# Substitutions in a nanobody against a Bifidobacterium HTH psq-type domain-containing protein

The target, an HTH psq-type domain-containing protein from Bifidobacterium: MTIDKKVDCIKLAKAVVRQTRNDVLISKTQMTDIAVRCNRNRTTVSRALDTEDMTLSMWFASVSESEIDPLQLINEKIQEQSALADA

The starting nanobody, numbered sequentially along its chain: EVQLVESGGGLVQPGGSLTLSCAASGFTILWYRMAWYRQAPGKKRELVAGIRSNGRTEYADSVKGRFTISRDNAKNSVYLQMNSLRAEDTAVYYCAAILYSSSLGRYVPYWGQGTLVTVSS

A model of the two together, with the target as the first chain:
């Protein structure tokens, strides 16, 4: 899978974290469990999800605790952003 | 190809022990909740034991204290240690890999083929 040159990488990153935030909330994954897994404060994790900007380690902790496939999520957002860029 | 292959089932006397193994291929279990379910003839498939990606476990009340689930991510495998077996534990045991589906908004299982455990004197 390659990222189309028309895709805005900032928008792509925000879309990935936004979906992760929604999945964390709907799955009822605990922010404290995510924070422990990435060695961060709960508030740091919560703010990163809310601002749609997080380090890769926090993101991996988020998807791992929620039992989300990170490769599948990234691929889906690349495809969605590519379709939006073509529109 | 994605596969879950259970092994270790067989015939055992009441009070005996068995270890079930589930080997995954074609994907890594690292991101998955793994579980053992069982189905006796004429009954619904029921959860026996589950283990999350973070190592937290859960057990059906009927097996607590007798069964232990474990995972070995490096070997891409999950195990069920069954002790103090009873006749009512007789069933086909299924390994499941469970992942959150963003599109469906829920956790979705992928099933193995099953291994038969018979507890009989």
């Amino acid at each position: 899978m390659t990222i189309d040159k028309k895709v805005d990488c900032i928008k792509l990153a925000k879309a990935v974290v936004r979906q992760t935030r929604n999945d964390v909330l709907i799955s009822k994954t605990q922010m404290t469990d995510i924070a422990v897994r990435c060695n961060r404060n709960r508030t740091t994790v919560s703010r990163a999800l809310d601002t749609e900007d997080m380090t890769l380690s926090m993101w991996f902790a988020s998807v791992s605790e929620s039992e989300i496939d990170p490769l599948q999520l990234i691929n889906e957002k690349i495809q969605e952003q590519s379709a939006l860029a073509d529109a | 190809e994605v596969q879950l292959v259970e092994s270790g089932g067989g015939l055992v006397q009441p009070g005996g022990s068995l270890t079930l193994s589930c080997a995954a291929s074609g994907f890594t279990i690292l991101w998955y909740r793994m579980a053992w379910y069982r189905q006796a003839p004429g009954k619904k498939r029921e959860l026996v034991a589950g283990i999350r990606s973070n190592g937290r476990t859960e057990y059906a009340d009927s097996v607590k204290g007798r069964f232990t689930i474990s995972r070995d991510n490096a070997k891409n495998s999950v195990y069920l240690q069954m002790n103090s077996l009873r006749a009512e534990d007789t069933a086909v045991y299924y390994c499941a890999a469970i992942l959150y589906s963003s599109s469906l908004g829920r956790y979705v299982p992928y099933w193995g083929q099953g291994t038969l455990v018979t507890v009989s004197s």

Every structure and binding outcome here was predicted by computation, and none was measured.

## Leu99 to Pro

Incorporating Leu99 to Pro was predicted to reduce affinity relative to the starting design. Leu99, in the binder's CDR3 loop, had rested against target Glu67 and Ile68, whereas the mutant could not be placed reliably. Proline restricts the backbone and may have distorted the loop.

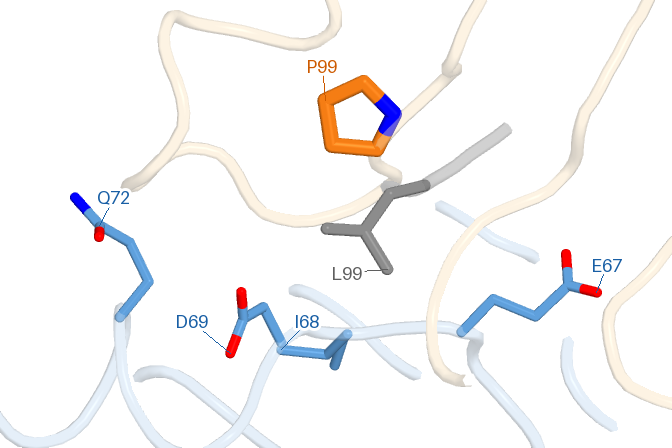
Leu99 to Pro, with the old side chain gray, the new one orange, and target Glu67, Ile68, Asp69 and Gln72 blue. Throughout, dashed lines are the polar contacts of just the one model drawn; the text goes by what most predictions agree on, which may be fewer bonds.

## Arg33 to Trp

Arg33 to Trp was computed to be unfavorable for binding. This CDR1 arginine had lain against target Glu67 and formed a salt bridge with it. The mutant gave no dependable complex, plausibly because a bulky, neutral ring could not replace that charge pair.

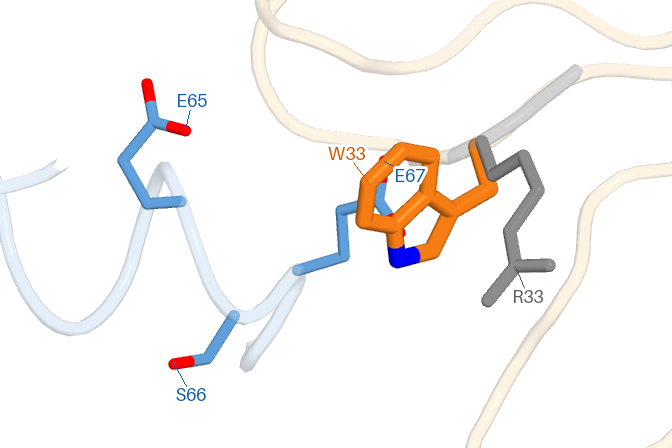
Arg33 to Trp, overlaid on the earlier pose beside target Glu65, Ser66 and Glu67.

## Tyr32 to Lys

The binder bearing Tyr32 to Lys was expected to hold the target less well than the running best. Tyr32, in CDR1, had only grazed target Glu67, and the mutant's placement was uncertain. So slight a contact did not explain the loss.

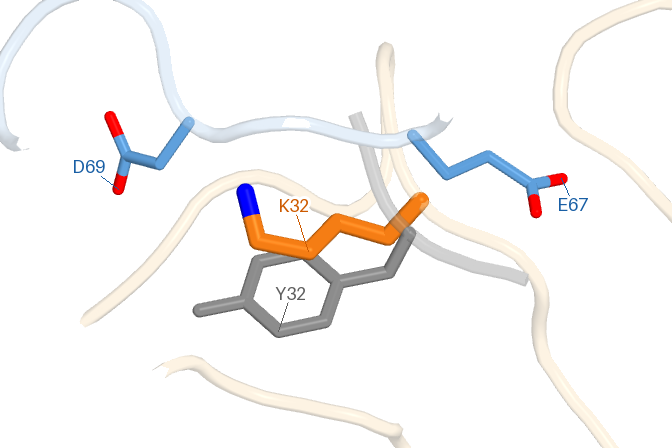
Tyr32 to Lys, overlaid on the earlier pose beside target Glu67 and Asp69.

## Tyr100 to Asn

The model estimated that Tyr100 to Asn diminished binding. This CDR3 tyrosine had nestled against target Asp23, Ile26, Ser27 and Ile68, with a hydrogen bond between its backbone and that of target Glu67. No clear binding mode emerged with asparagine, which was probably too small and polar to cover the patch.

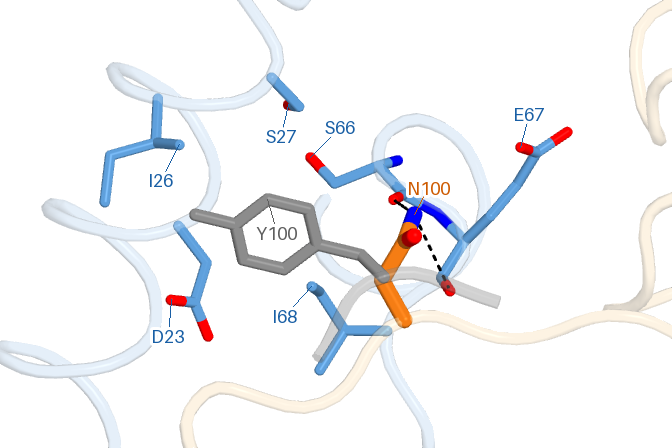
Tyr100 to Asn, with target Asp23, Ile26, Ser27 and Ile68.

## Tyr100 to Lys

The prediction for Tyr100 to Lys placed it below the running best, still the starting design. The ring's contacts gave way to an uncertain arrangement. Although target Asp23 offered an opposite charge, a flexible lysine apparently could not stand in for a flat aromatic surface.

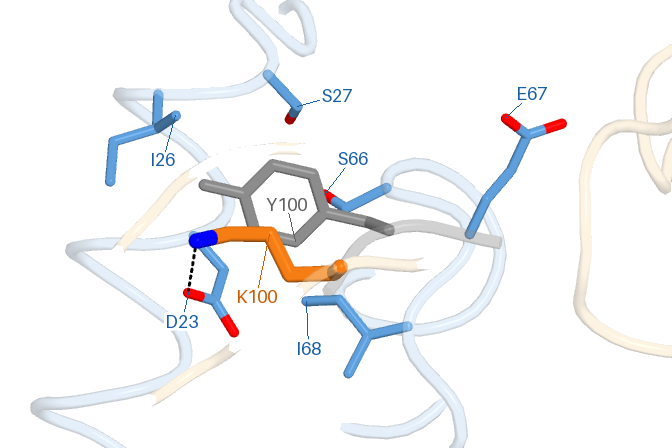
Tyr100 to Lys, with target Asp23, Ile26, Ser27 and Ile68.

## Tyr100 to Phe

Incorporating Tyr100 to Phe was predicted to boost affinity greatly, and this mutant became the running best. Phenylalanine kept the packing against target Asp23, Ile26, Ser27 and Ile68 and the backbone bond to Glu67, while binder Trp31 gained contact with target Val63. The two rings differ only by a hydroxyl, which may have crowded the site or been costly to withdraw from water.

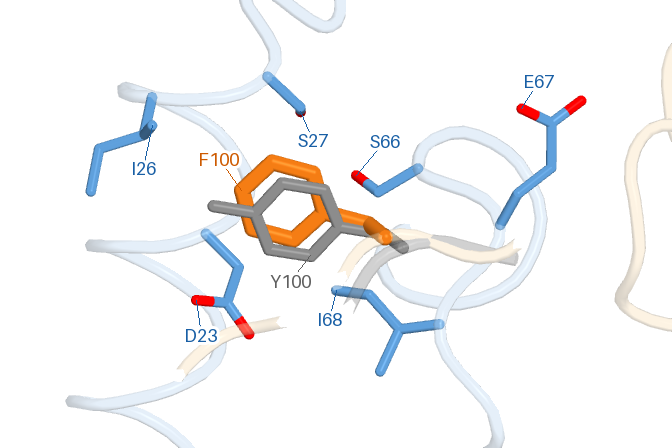
Tyr100 to Phe, with target Asp23, Ile26, Ser27 and Ile68.

## Arg56 to Lys

Arg56 to Lys had essentially no effect on computed binding and was not kept. Both side chains at this CDR2 position formed a salt bridge with target Asp33, suggesting that either positive group could serve.

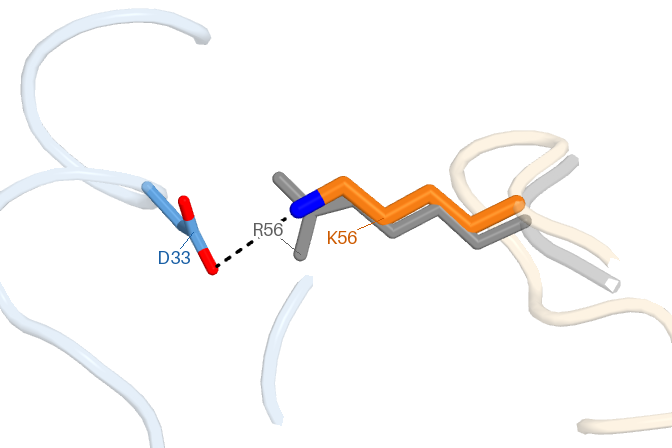
Arg56 to Lys, with target Asp33.

## Ser53 to Met

The binder bearing Ser53 to Met was predicted to stick far less well than the running best. In CDR2, Ser53 had hydrogen-bonded to the backbone of target Ser64, while its own backbone bonded to target Glu67. The mutant had no trustworthy fit. Methionine lacks the hydroxyl and was probably too long for so close an approach.

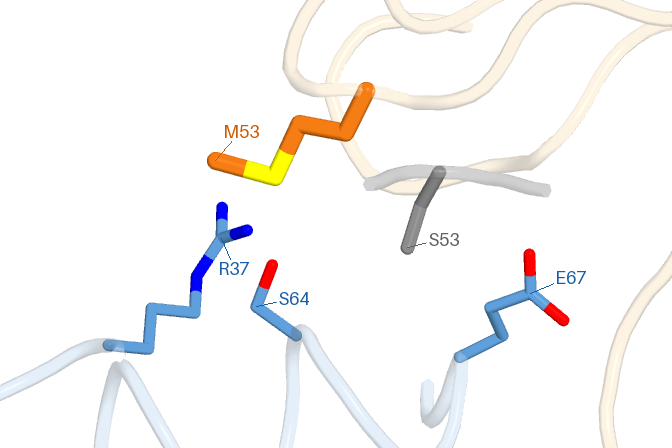
Ser53 to Met, with target Arg37, Ser64 and Glu67.

## Tyr32 to Leu

By the model's estimate, Tyr32 to Leu weakened binding. In the running best, tyrosine had brushed target Glu67 and Asp69, but leucine brushed only Glu67. Binder Arg52 gained packing against target Glu67, while binder Leu99 lost its hold on Glu67 and Ile68. The tyrosine ring may therefore have helped to position CDR3.

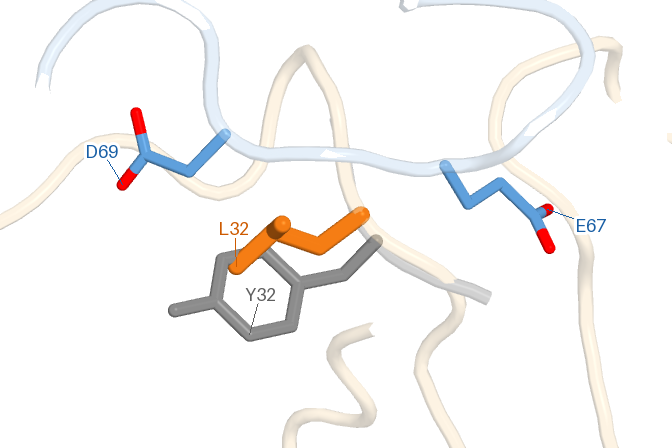
Tyr32 to Leu, with target Glu67 and Asp69.

## Ser53 to Tyr

Ser53 to Tyr ranked far below the running best in predicted binding. Serine's hydrogen bonds to target Ser64 and Glu67 gave way to a complex that could not be modelled with confidence. As with methionine, the likely cause was a large side chain in a small space.

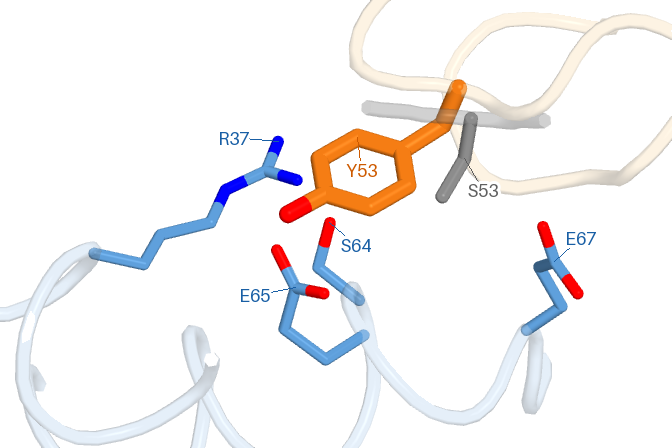
Ser53 to Tyr, overlaid on the earlier pose beside target Arg37, Ser64, Glu65 and Glu67.

## Arg33 to Asn

Introducing Arg33 to Asn was expected to reduce affinity sharply. Short, neutral asparagine could not reproduce the salt bridge to target Glu67, and the mutant's orientation was unresolved. Together with the tryptophan result, this pointed to a need for arginine's charge and reach.

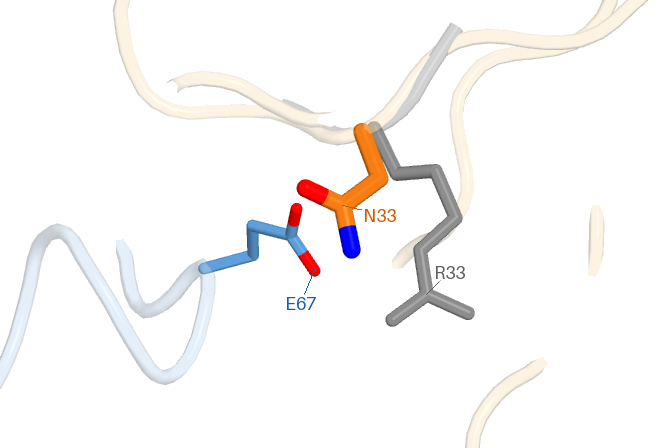
Arg33 to Asn, overlaid on the earlier pose beside target Glu67.

## Leu99 to Lys

Leu99 to Lys was computed to be favorable, and it joined Phe100 in the running best. Leucine had leaned on target Glu67, Ile68 and Asp69, whereas lysine hydrogen-bonded to target Gln72. Binder Tyr32 gained packing and a hydrogen bond with target Asp69, although binder Phe100 lost contact with target Ile68. The new polar contacts, perhaps helped by a positive charge near this acidic loop, seemed to outweigh the lost packing.

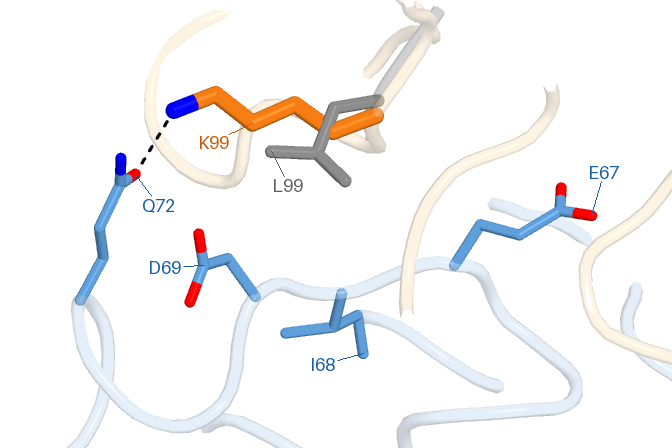
Leu99 to Lys, with target Glu67, Ile68, Asp69 and Gln72.

## Ile98 to Pro

The binder carrying Ile98 to Pro was modelled as binding far worse than the running best. Ile98, in CDR3, had made only glancing contact with target Glu67, and the mutant found no convincing placement. Proline removes a backbone amide hydrogen and limits rotation, so it may have misshaped the loop that presented Lys99 and Phe100.

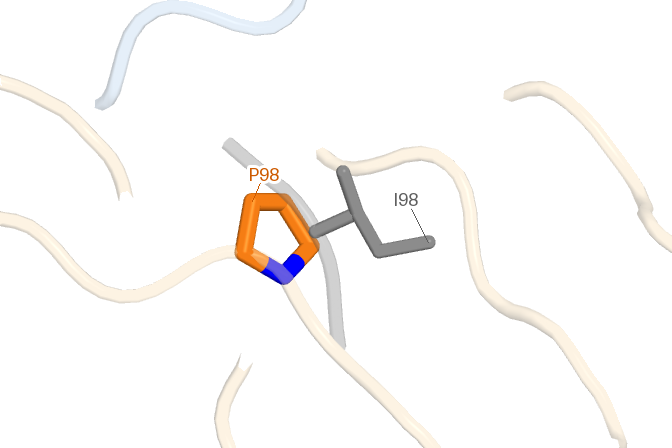
Ile98 to Pro, overlaid on the earlier pose, with no target residue near enough to draw.

## Ser102 to Asp

The model estimated that Ser102 to Asp greatly diminished binding. This CDR3 serine had hydrogen-bonded to target Asp23. No reliable complex was obtained with aspartate, which probably replaced that bond with repulsion between two negative charges.

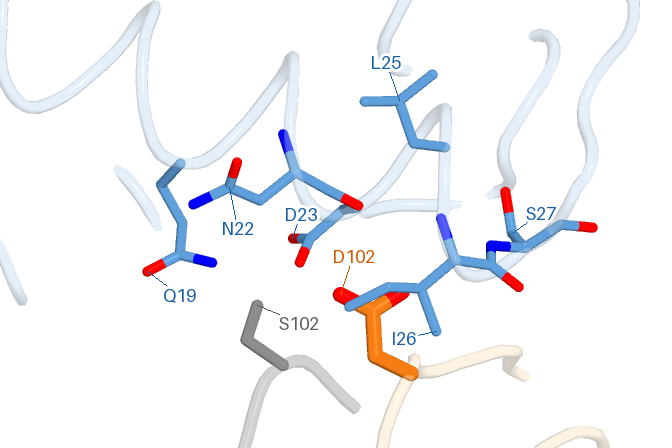
Ser102 to Asp, overlaid on the earlier pose beside target Gln19, Asn22, Asp23 and Ile26.

## Leu30 to Met

The prediction for Leu30 to Met placed it above the running best, so it was carried forward with Lys99 and Phe100. Neither side chain at this CDR1 position touched the target consistently, and the contacts left the gain unexplained.

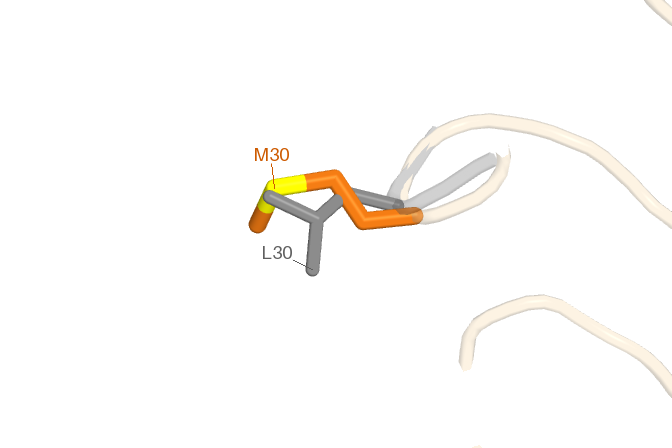
Leu30 to Met, with no target residue near enough to draw.

## Phe100 to Tyr

Incorporating Phe100 to Tyr was predicted to reduce affinity greatly, and phenylalanine stayed. Tyrosine still met target Asp23 and Ile26 but lost Ser27 and the backbone bond to Glu67. Binder Trp31 exchanged target Val63 for Asp69, and binder Arg52 and Asn54 lost their hydrogen bonds to target Glu65. The hydroxyl again appeared costly, here with effects across all three binding loops.

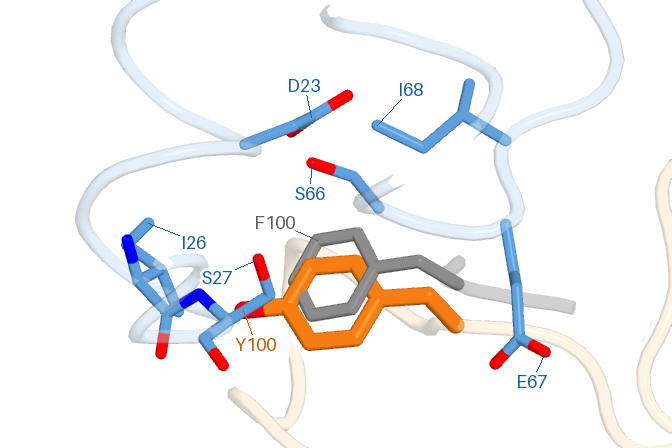
Phe100 to Tyr, with target Asp23, Ile26, Ser27 and Glu67.

## The resulting design

The best design overall combined Leu30 to Met, Leu99 to Lys and Tyr100 to Phe. Its predicted binding was far better than that of the start, and its interface was modelled with moderate confidence.

Its sequence: EVQLVESGGGLVQPGGSLTLSCAASGFTIMWYRMAWYRQAPGKKRELVAGIRSNGRTEYADSVKGRFTISRDNAKNSVYLQMNSLRAEDTAVYYCAAIKFSSSLGRYVPYWGQGTLVTVSS

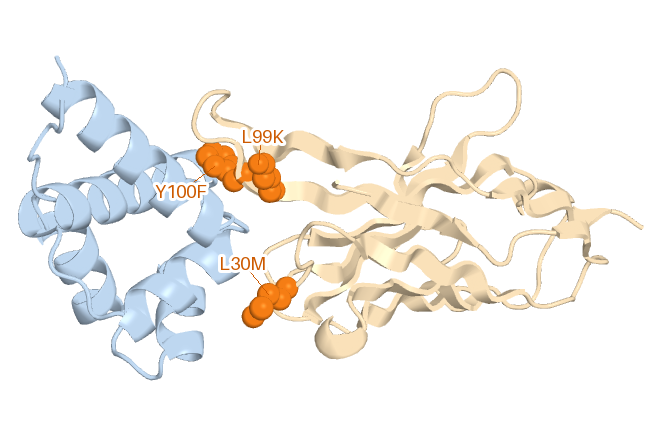
The whole final complex, with the target pale blue, the binder pale orange and the side chains that differ from the start as orange spheres.

## What this target wanted from a binder

The predictions favored positive charges and hydrogen-bonding groups around the target's acidic stretch from Glu65 to Asp69. Binder Arg33 and Arg52 paired with Glu67, Asn54 bonded to Glu65, Tyr32 bonded to Asp69, and Lys99 reached nearby Gln72. Arginine or lysine served about equally at binder position 56, opposite target Asp33. Charge had to be well placed, however, since lysine fared worse at positions 32 and 100.

They also favored an aromatic ring without a hydroxyl at binder position 100, against target Asp23, Ile26 and Ser27, and small hydrogen-bonding serines at 53 and 102. Methionine was preferred to leucine at 30 for no evident reason. Binder Trp31 covered target Phe60, Val63, Ser64 and Pro70, and binder Tyr107 lay against target Ser27 and Ser66, although these positions, like 52 and 54, were never varied.

The binder changes that the predictions disfavored were bulk at 53, a neutral residue at 33, loss of the ring at 32 or 100, proline at 98 or 99, and an acidic side chain at 102, facing target Asp23.